# Swapping side chains in a minibinder against thymidine kinase

The target is bacterial thymidine kinase.

Target sequence: MLEVITGAMEGGKTWLLYKRISDAKLMGKKVQVFAYPVHDGHVVSRVGFKSKAITVPTVAEIESQLAPDVDLAAIDDAQLFDKNDLSNFCNRYRCKFDILIAGLQLNCFGENFGAMVELMGRAENVTVLLGVCEHCKQQKALVSQRYRDREHTIPITKDDPKIELRKEFYAPVCWDCFRPPI

Starting binder sequence: LEEEEKEVTEAASEVLDFYDEENEKAEKAGDPEARRILRVQFQIIFDSLFSIWQFLRRRRIQLKQ

Backbone model:
């Protein structure tokens, strides 16, 4: 069975992920949690899902680290893995154990992020969690707007570096308030 | 409120890790009563942290409006 937890930053994806993991553990299921490394193989984000998450840079490493008796494989920051590799992994294993995919469906350009949208189309259960929009203050944010500044006043342009891992330069925004990089 | 949300979230991660450690010990010992007690304690603690986080998040949303 495949489940996808997605939506905006600050939408509560981490806590829903923890709730799913908790429920599985209470049923006596064997759970493995995998995460994309953010800072030199450390999961040092605001969450700190630390000693029990297996930080791995590739889907091949996820596959190599699967326990033979796994009942649930949870993959956090799933948008950061190779699109085709993650999609193929889910297709191969969804009949052998449960797969729980958590991550952002859209990048800061408002475009599909990694395999997330494809996996949403194949999942038996999809949850989209909305953040509070930085500008209109309504709980309908879906895009992670990226800024040059920590105060979230200067949106990036297409000439800015493609990658920014520091969360403080992003804010959740709704489609009405989103300012695509130009 | 953001700092309190981070602390509660970190506590939830620690509770998940603690449960894994204690469940492994109880399995190794073959003690079904210890496992039963552990599951009840874990469920209560985790659900309490989840409720606290939901409250803090709802308050932060209200203050943003």
């Amino acid at each position: 069975m495949l489940e996808v937890i997605t939506g905006a930053m600050e939408g509560g994806k981490t806590w829903l992920l923890y709730k799913r993991i908790s429920d599985a553990k209470l049923m006596g299921k064997k759970v493995q949690v995998f995460a994309y490394p953010v800072h030199d193989g450390h999961v040092v984000s605001r969450v700190g899902f630390k000693s029990k998450a297996i930080t791995v840079p590739t889907v091949a490493e996820i596959e190599s680290q699967l326990a033979p008796d796994v009942d649930l494989a949870a993959i956090d920051d799933a948008q950061l893995f190779d699109k085709n590799d993650l999609s193929n992994f889910c297709n191969r294993y969804r009949c052998k154990f449960d797969i729980l995919i958590a991550g952002l469906q859209l990048n800061c350009f408002g475009e599909n992020f990694g395999a997330m949208v494809e996996l949403m189309g194949r999942a038996e259960n999809v949850t989209v969690l909305l953040g509070v929009c930085e500008h209109c203050k309504q709980q309908k944010a879906l895009v992670s707007q990226r800024y040059r500044d920590r105060e979230h006043t200067i949106p990036i342009t297409k000439d800015d570096p493609k990658i920014e891992l520091r969360k403080e330069f992003y804010a959740p925004v709704c489609w009405d308030c989103f300012r695509p990089p130009i | 409120l953001e700092e309190e949300e981070k602390e509660v979230t970190e506590a939830a991660s620690e509770v998940l890790d603690f449960y894994d450690e204690e469940n492994e010990k109880a399995e190794k010992a073959g003690d079904p009563e210890a496992r039963r007690i552990l599951r009840v304690q874990f469920q209560i603690i985790f659900d309490s942290l989840f409720s606290i986080w939901q409250f803090l998040r709802r308050r932060r949303i209200q203050l943003k409006q």

All structures here are computed, and every effect on binding is a prediction drawn from them rather than a measurement.

## 1. F42->L

Swapping F42->L in the binder's second helix leaves predicted binding about the same. The phenylalanine rests against target S22 and L26, while the smaller leucine reaches only L26. Elsewhere, binder E21 picks up a contact with target K52. A medium-sized hydrophobic side chain appears adequate in this setting, but it brings no advantage, so the starting design remains the parent, the design on which swaps are made.

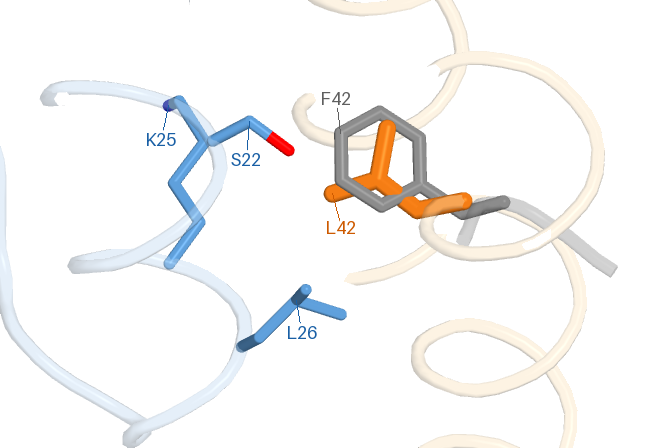
F42->L beside target S22, K25 and L26, with the old side chain gray, the new one orange and target residues blue. These views use one predicted model apiece and draw its polar contacts as dashes; the text follows the consensus of the predictions, so the two can differ.

## 2. F46->L

The F46->L variant is inferior to the parent by the score. In the parent, this second-helix ring lies among target W15, Y18, K19 and S22, a helical surface offering aromatic rings and the hydrocarbon stem of a lysine. With leucine, the binder cannot be placed reliably, so its new contacts are unknown. Leucine is still hydrophobic, which suggests that the size or flat shape of phenylalanine matters.

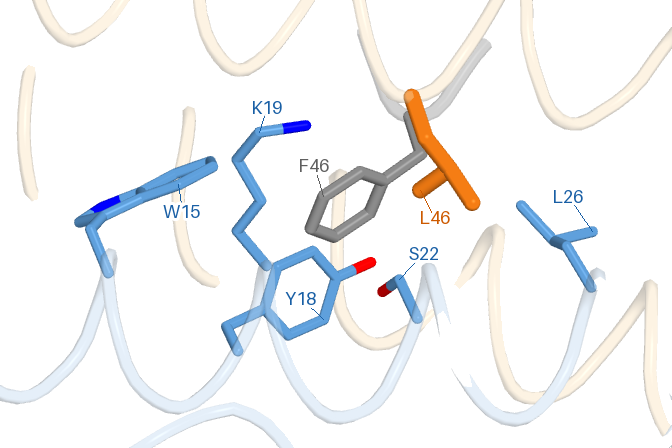
F46->L with target W15, Y18, K19, S22 and L26.

## 3. W53->Q

Predicted binding is weaker with W53->Q. The tryptophan, further along the second helix, covers target G12 and W15, whereas glutamine retains only W15. Nearby, binder F50 gains target K19, but binder F46 loses target W15. Glycine leaves the target backbone accessible to a broad ring, and a narrow, polar side chain probably covers it less well.

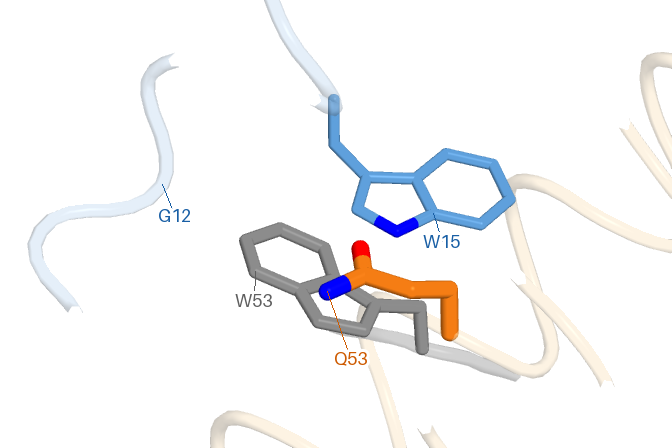
W53->Q next to target G12 and W15.

## 4. Y19->Q + I61->L

Together, Y19->Q + I61->L come out about level with the parent by the score. On the first helix, binder Y19 leans on target K25; glutamine instead hydrogen-bonds to target S22 and touches L26. On the second, leucine preserves the contact of I61 with target V132.

The binder also shifts, gaining a salt bridge from its D17 to target K52 while its T9 leaves target W15. Gains and losses may offset each other, and neither swap is kept.

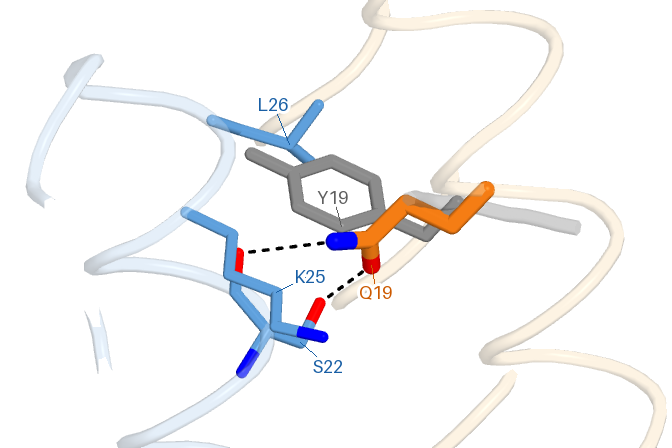
Y19->Q near target S22, K25 and L26, with the old binder superimposed on the new pose.

## 5. D47->G

D47->G makes little difference to predicted binding. The second-helix aspartate forms a salt bridge with target K19, and glycine has no lasting contact to replace it. Binder R57 and K64 also lose some contacts with target loops. The bridge seems dispensable in this parent, perhaps because exposed charges interact almost as well with water as with each other. The parent retains D47.

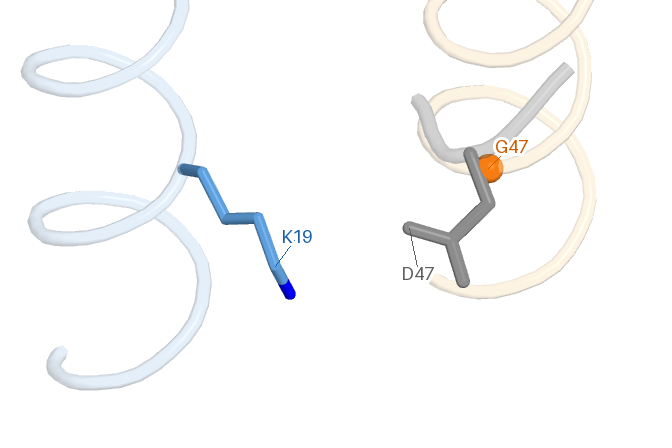
D47->G opposite target K19.

## 6. F46->G

With F46->G, predicted binding is far weaker. Glycine removes the entire side chain that sits against target W15, Y18, K19 and S22, and no dependable bound arrangement emerges. The penalty exceeds that for leucine, plausibly because glycine both leaves this surface uncovered and makes a helix less stable.

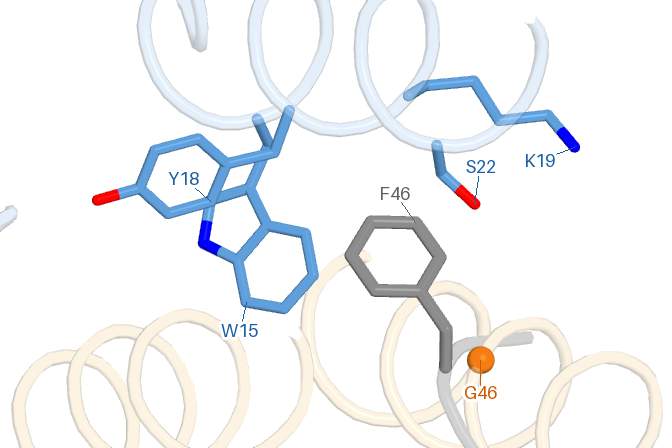
F46->G overlaid on the parent's pose, with target W15, Y18, K19 and S22.

## 7. E21->P + R60->L

The pair E21->P + R60->L is far inferior by the score. Binder E21 has no consistent target partner in the parent, while binder R60 forms a salt bridge with target E10. The variant's placement is too uncertain to read contacts from. Proline may distort the first helix, since it lacks the backbone NH needed for helical hydrogen bonds, and leucine cannot form the bridge. Their effects cannot be separated.

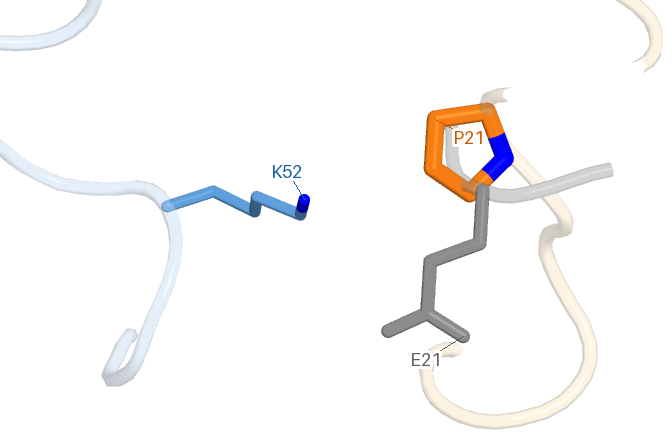
E21->P near target K52, with the variant overlaid on the parent's pose.

## 8. F46->I

F46->I gives weaker predicted binding than the parent. As with leucine, there is no trustworthy model of how the replacement meets target W15, Y18, K19 and S22. Both aliphatic side chains fall short and glycine falls further, so this site appears to reward the breadth of an aromatic ring beyond hydrophobicity alone.

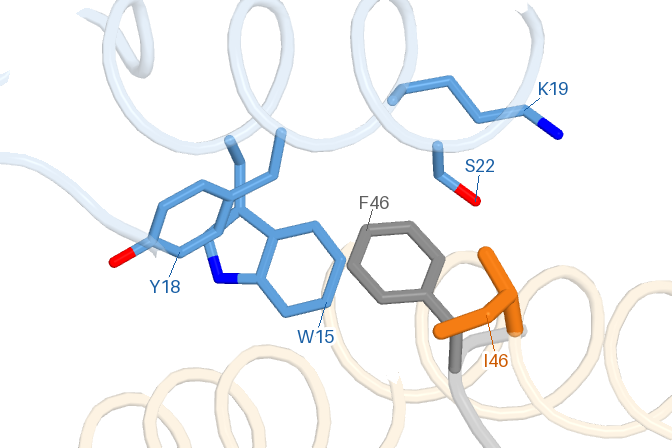
F46->I among target W15, Y18, K19 and S22.

## 9. A12->Y + L49->E

Combining A12->Y + L49->E makes predicted binding much weaker. In the parent, target W15 lies against A12 of the binder's first helix and just grazes L49 of the second. The variant has no well-defined position on the target. Tyrosine may be too large for the space alanine occupies, and glutamate puts a charge beside a largely nonpolar ring. Either or both could be responsible.

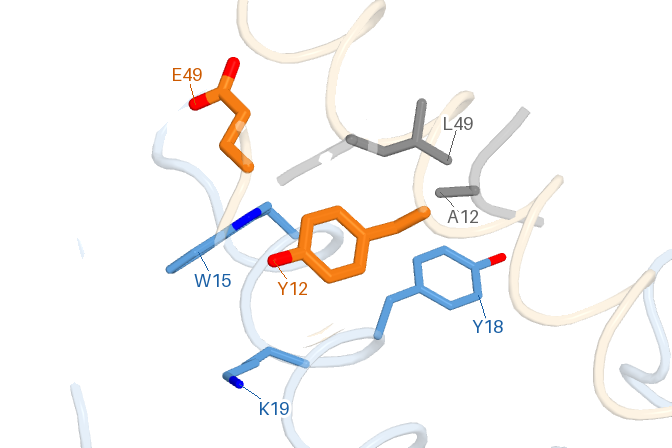
A12->Y + L49->E with target W15, Y18 and K19.

## 10. E10->Q

The binder swap E10->Q leaves the score essentially unchanged. This first-helix glutamate has no persistent contact with the target, while glutamine lies against target R46. An extra contact need not improve a design, particularly between flexible, polar side chains. The swap is not carried forward.

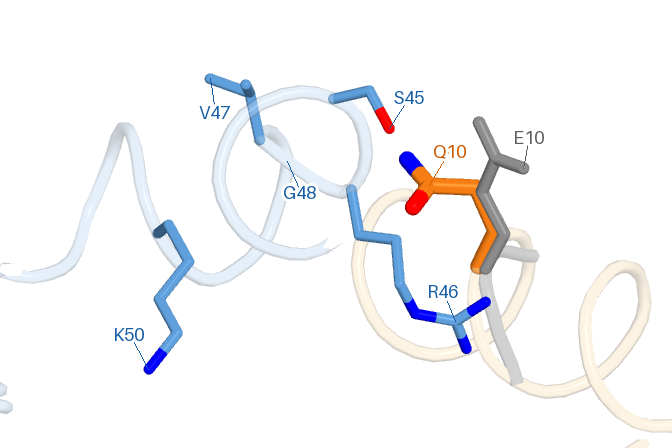
Binder E10->Q beside target S45, R46, V47, G48 and K50.

## 11. W53->V

By the score, W53->V is inferior to the parent. Valine, like glutamine, keeps target W15 but fails to reach G12. Other contacts rearrange: binder F50 gains target K19, for example, while binder V8 loses target W15. Since a polar and a nonpolar replacement both fare worse, the likelier common cause is the loss of tryptophan's broad surface.

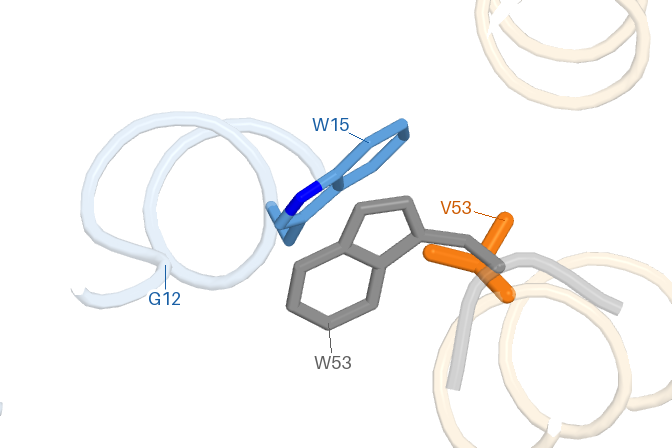
W53->V next to target G12 and W15.

## 12. D20->Y

Predicted binding is far stronger with D20->Y, and this variant becomes the parent. The first-helix aspartate forms a salt bridge with target K25. Tyrosine instead lies against target K25 and S22 and hydrogen-bonds to S22, a combination suited to a nonpolar ring with a polar tip.

The binder shifts as well. Its T9 leaves target W15, its T9 and A12 meet target F49, and its S13 gains a backbone hydrogen bond with target K52. Binder E2 also no longer sits near the like-charged target E10. The benefit may come as much from this repositioning as from the ring itself.

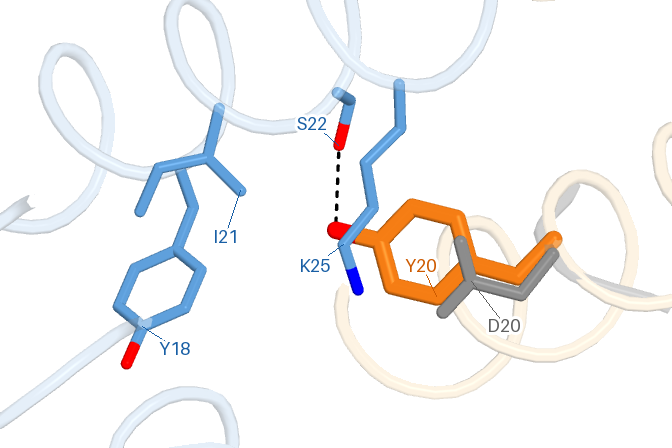
D20->Y with target Y18, I21, S22 and K25, the old binder superimposed on the new pose.

## 13. F42->L + W53->Y

Against the new parent, F42->L + W53->Y is far inferior by the score. Leucine only skims target S22 and L26, where phenylalanine sits closely. Tyrosine keeps target W15 but gives up tryptophan's contacts with target G11 and G12, and binder Y20 loses its hydrogen bond to target S22. The earlier single swaps point toward position 53 as the main cost, although F42->L was tested alone only before the binder shifted.

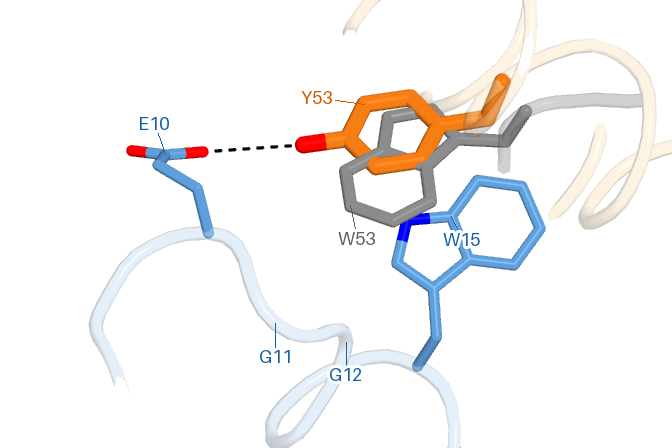
W53->Y near target E10, G11, G12 and W15.

## 14. D47->E + R57->Y

D47->E + R57->Y yields much weaker predicted binding. Both second-helix positions lose a salt bridge: glutamate hardly reaches target K19 despite keeping the charge, and tyrosine touches target E10 and V132 without arginine's ionic attraction to E10. Binder Y20 also loses target S22, and binder W53 loses target G12. Given that D47->G was tolerated earlier, these wider disturbances may matter more than the bridge to K19.

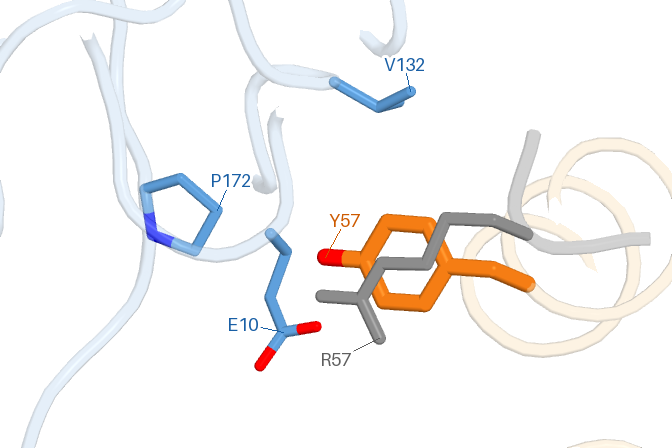
R57->Y with target E10, V132 and P172.

## 15. V8->F + L49->E

The variant V8->F + L49->E is far inferior by the score. Binder V8 and L49 both contact target W15 in this parent, from separate helices, and after the swaps the complex cannot be modelled with confidence. Phenylalanine may crowd the site. L49->E now appears in two strongly unfavorable pairs, which casts suspicion on a charge here without isolating its effect.

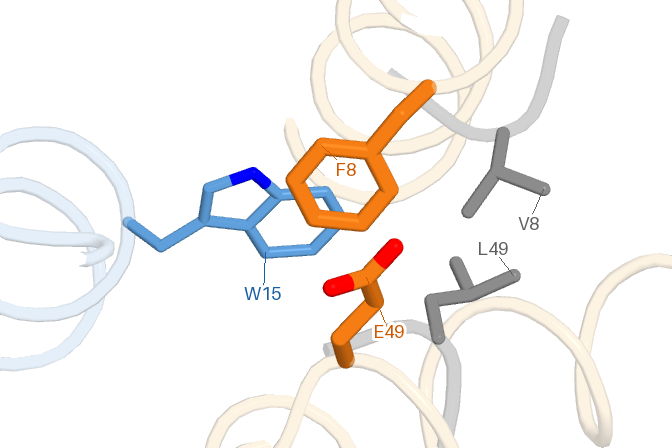
V8->F + L49->E around target W15, with the variant overlaid on the parent's pose.

## 16. R39->W

Predicted binding becomes weaker with R39->W. On the second helix, arginine stretches across target L26 and M27, while tryptophan touches only L26. Arginine's flexible hydrocarbon stem can serve as a packing surface, and it may follow this patch better than a rigid ring does.

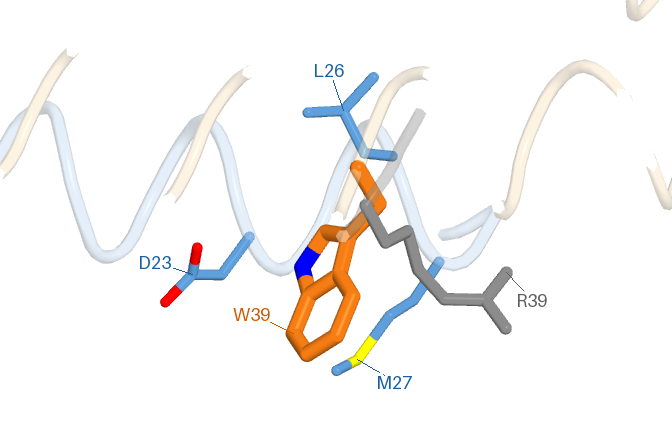
R39->W beside target D23, L26 and M27.

## 17. A12->L + I61->F

With A12->L + I61->F, the design is far inferior by the score. Leucine holds on to target W15 but loses alanine's contact with target F49. Phenylalanine keeps target V132 but lacks the backbone hydrogen bond that binder I61 makes with target K137. The binder moves, separating its V8 from target W15 and its T9 from target F49. Added bulk may push the helices out of place, though either swap could be the cause.

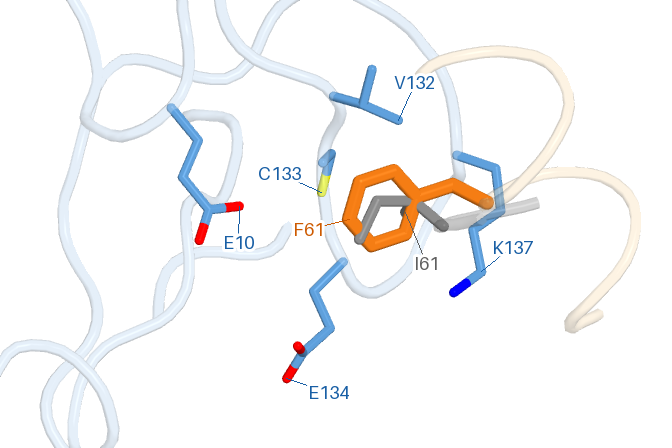
I61->F with target E10, V132, C133, E134 and K137.

## 18. Y20->T + R57->H

Y20->T + R57->H is superior by the score, and both swaps are carried forward. Threonine only brushes target K25, giving up tyrosine's packing and hydrogen bond with target S22. Histidine stays against target E10 without arginine's salt bridge. Elsewhere, binder F42 gains a contact with target K19.

These changes, mostly losses, do not readily explain the improvement, and neither swap can take the credit alone. They do show that a favorable prediction does not require tyrosine at position 20.

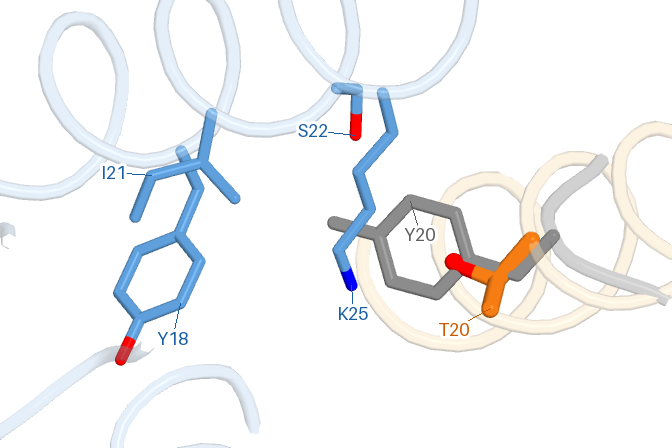
Y20->T near target Y18, I21, S22 and K25.

## The resulting design and the target's preferences

The best design overall is variant 18, which differs from the start by D20->T + R57->H. Its predicted binding is far stronger than the starting binder's, and its interface is modelled with confidence.

Final sequence: LEEEEKEVTEAASEVLDFYTEENEKAEKAGDPEARRILRVQFQIIFDSLFSIWQFLHRRRIQLKQ

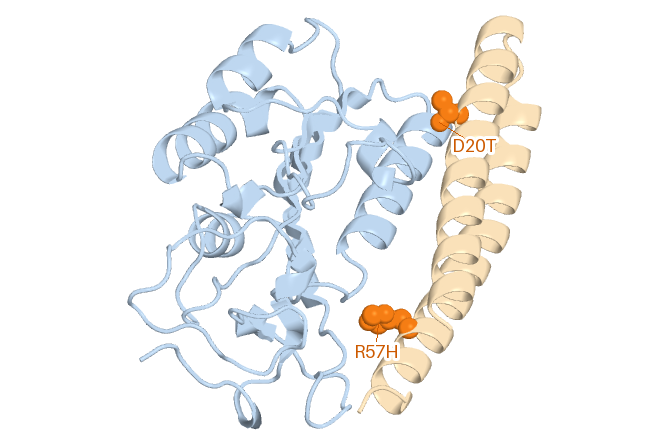
The whole final complex, with the target pale blue, the binder pale orange and side chains that differ from the start as orange spheres.

The predictions favor a close hydrophobic fit around target W15. The clearest requirements are phenylalanine at binder position 46, against target W15, K19 and F49, and tryptophan at position 53, spanning target G12 and W15. Binder V8, A12, L49 and F50 complete this patch. The paired swaps suggest keeping positions 8 and 12 compact and position 49 nonpolar.

Around that center, binder F42 and R39 meet target L26, with arginine preferred to tryptophan at position 39. Binder T9 and L16 rest on target F49, binder S13 and D17 make polar contacts with target K52, and binder I61 lies against target V132, although these positions were not tested individually. At position 20, the best-scoring designs carry an uncharged side chain with a hydroxyl group: tyrosine, or threonine together with histidine at position 57.

The predictions argue against shrinking the rings at binder positions 46 and 53 and, less directly, against adding bulk or charge beside target W15 or proline within a helix. Individual salt bridges appear more negotiable than the fit of the hydrophobic center.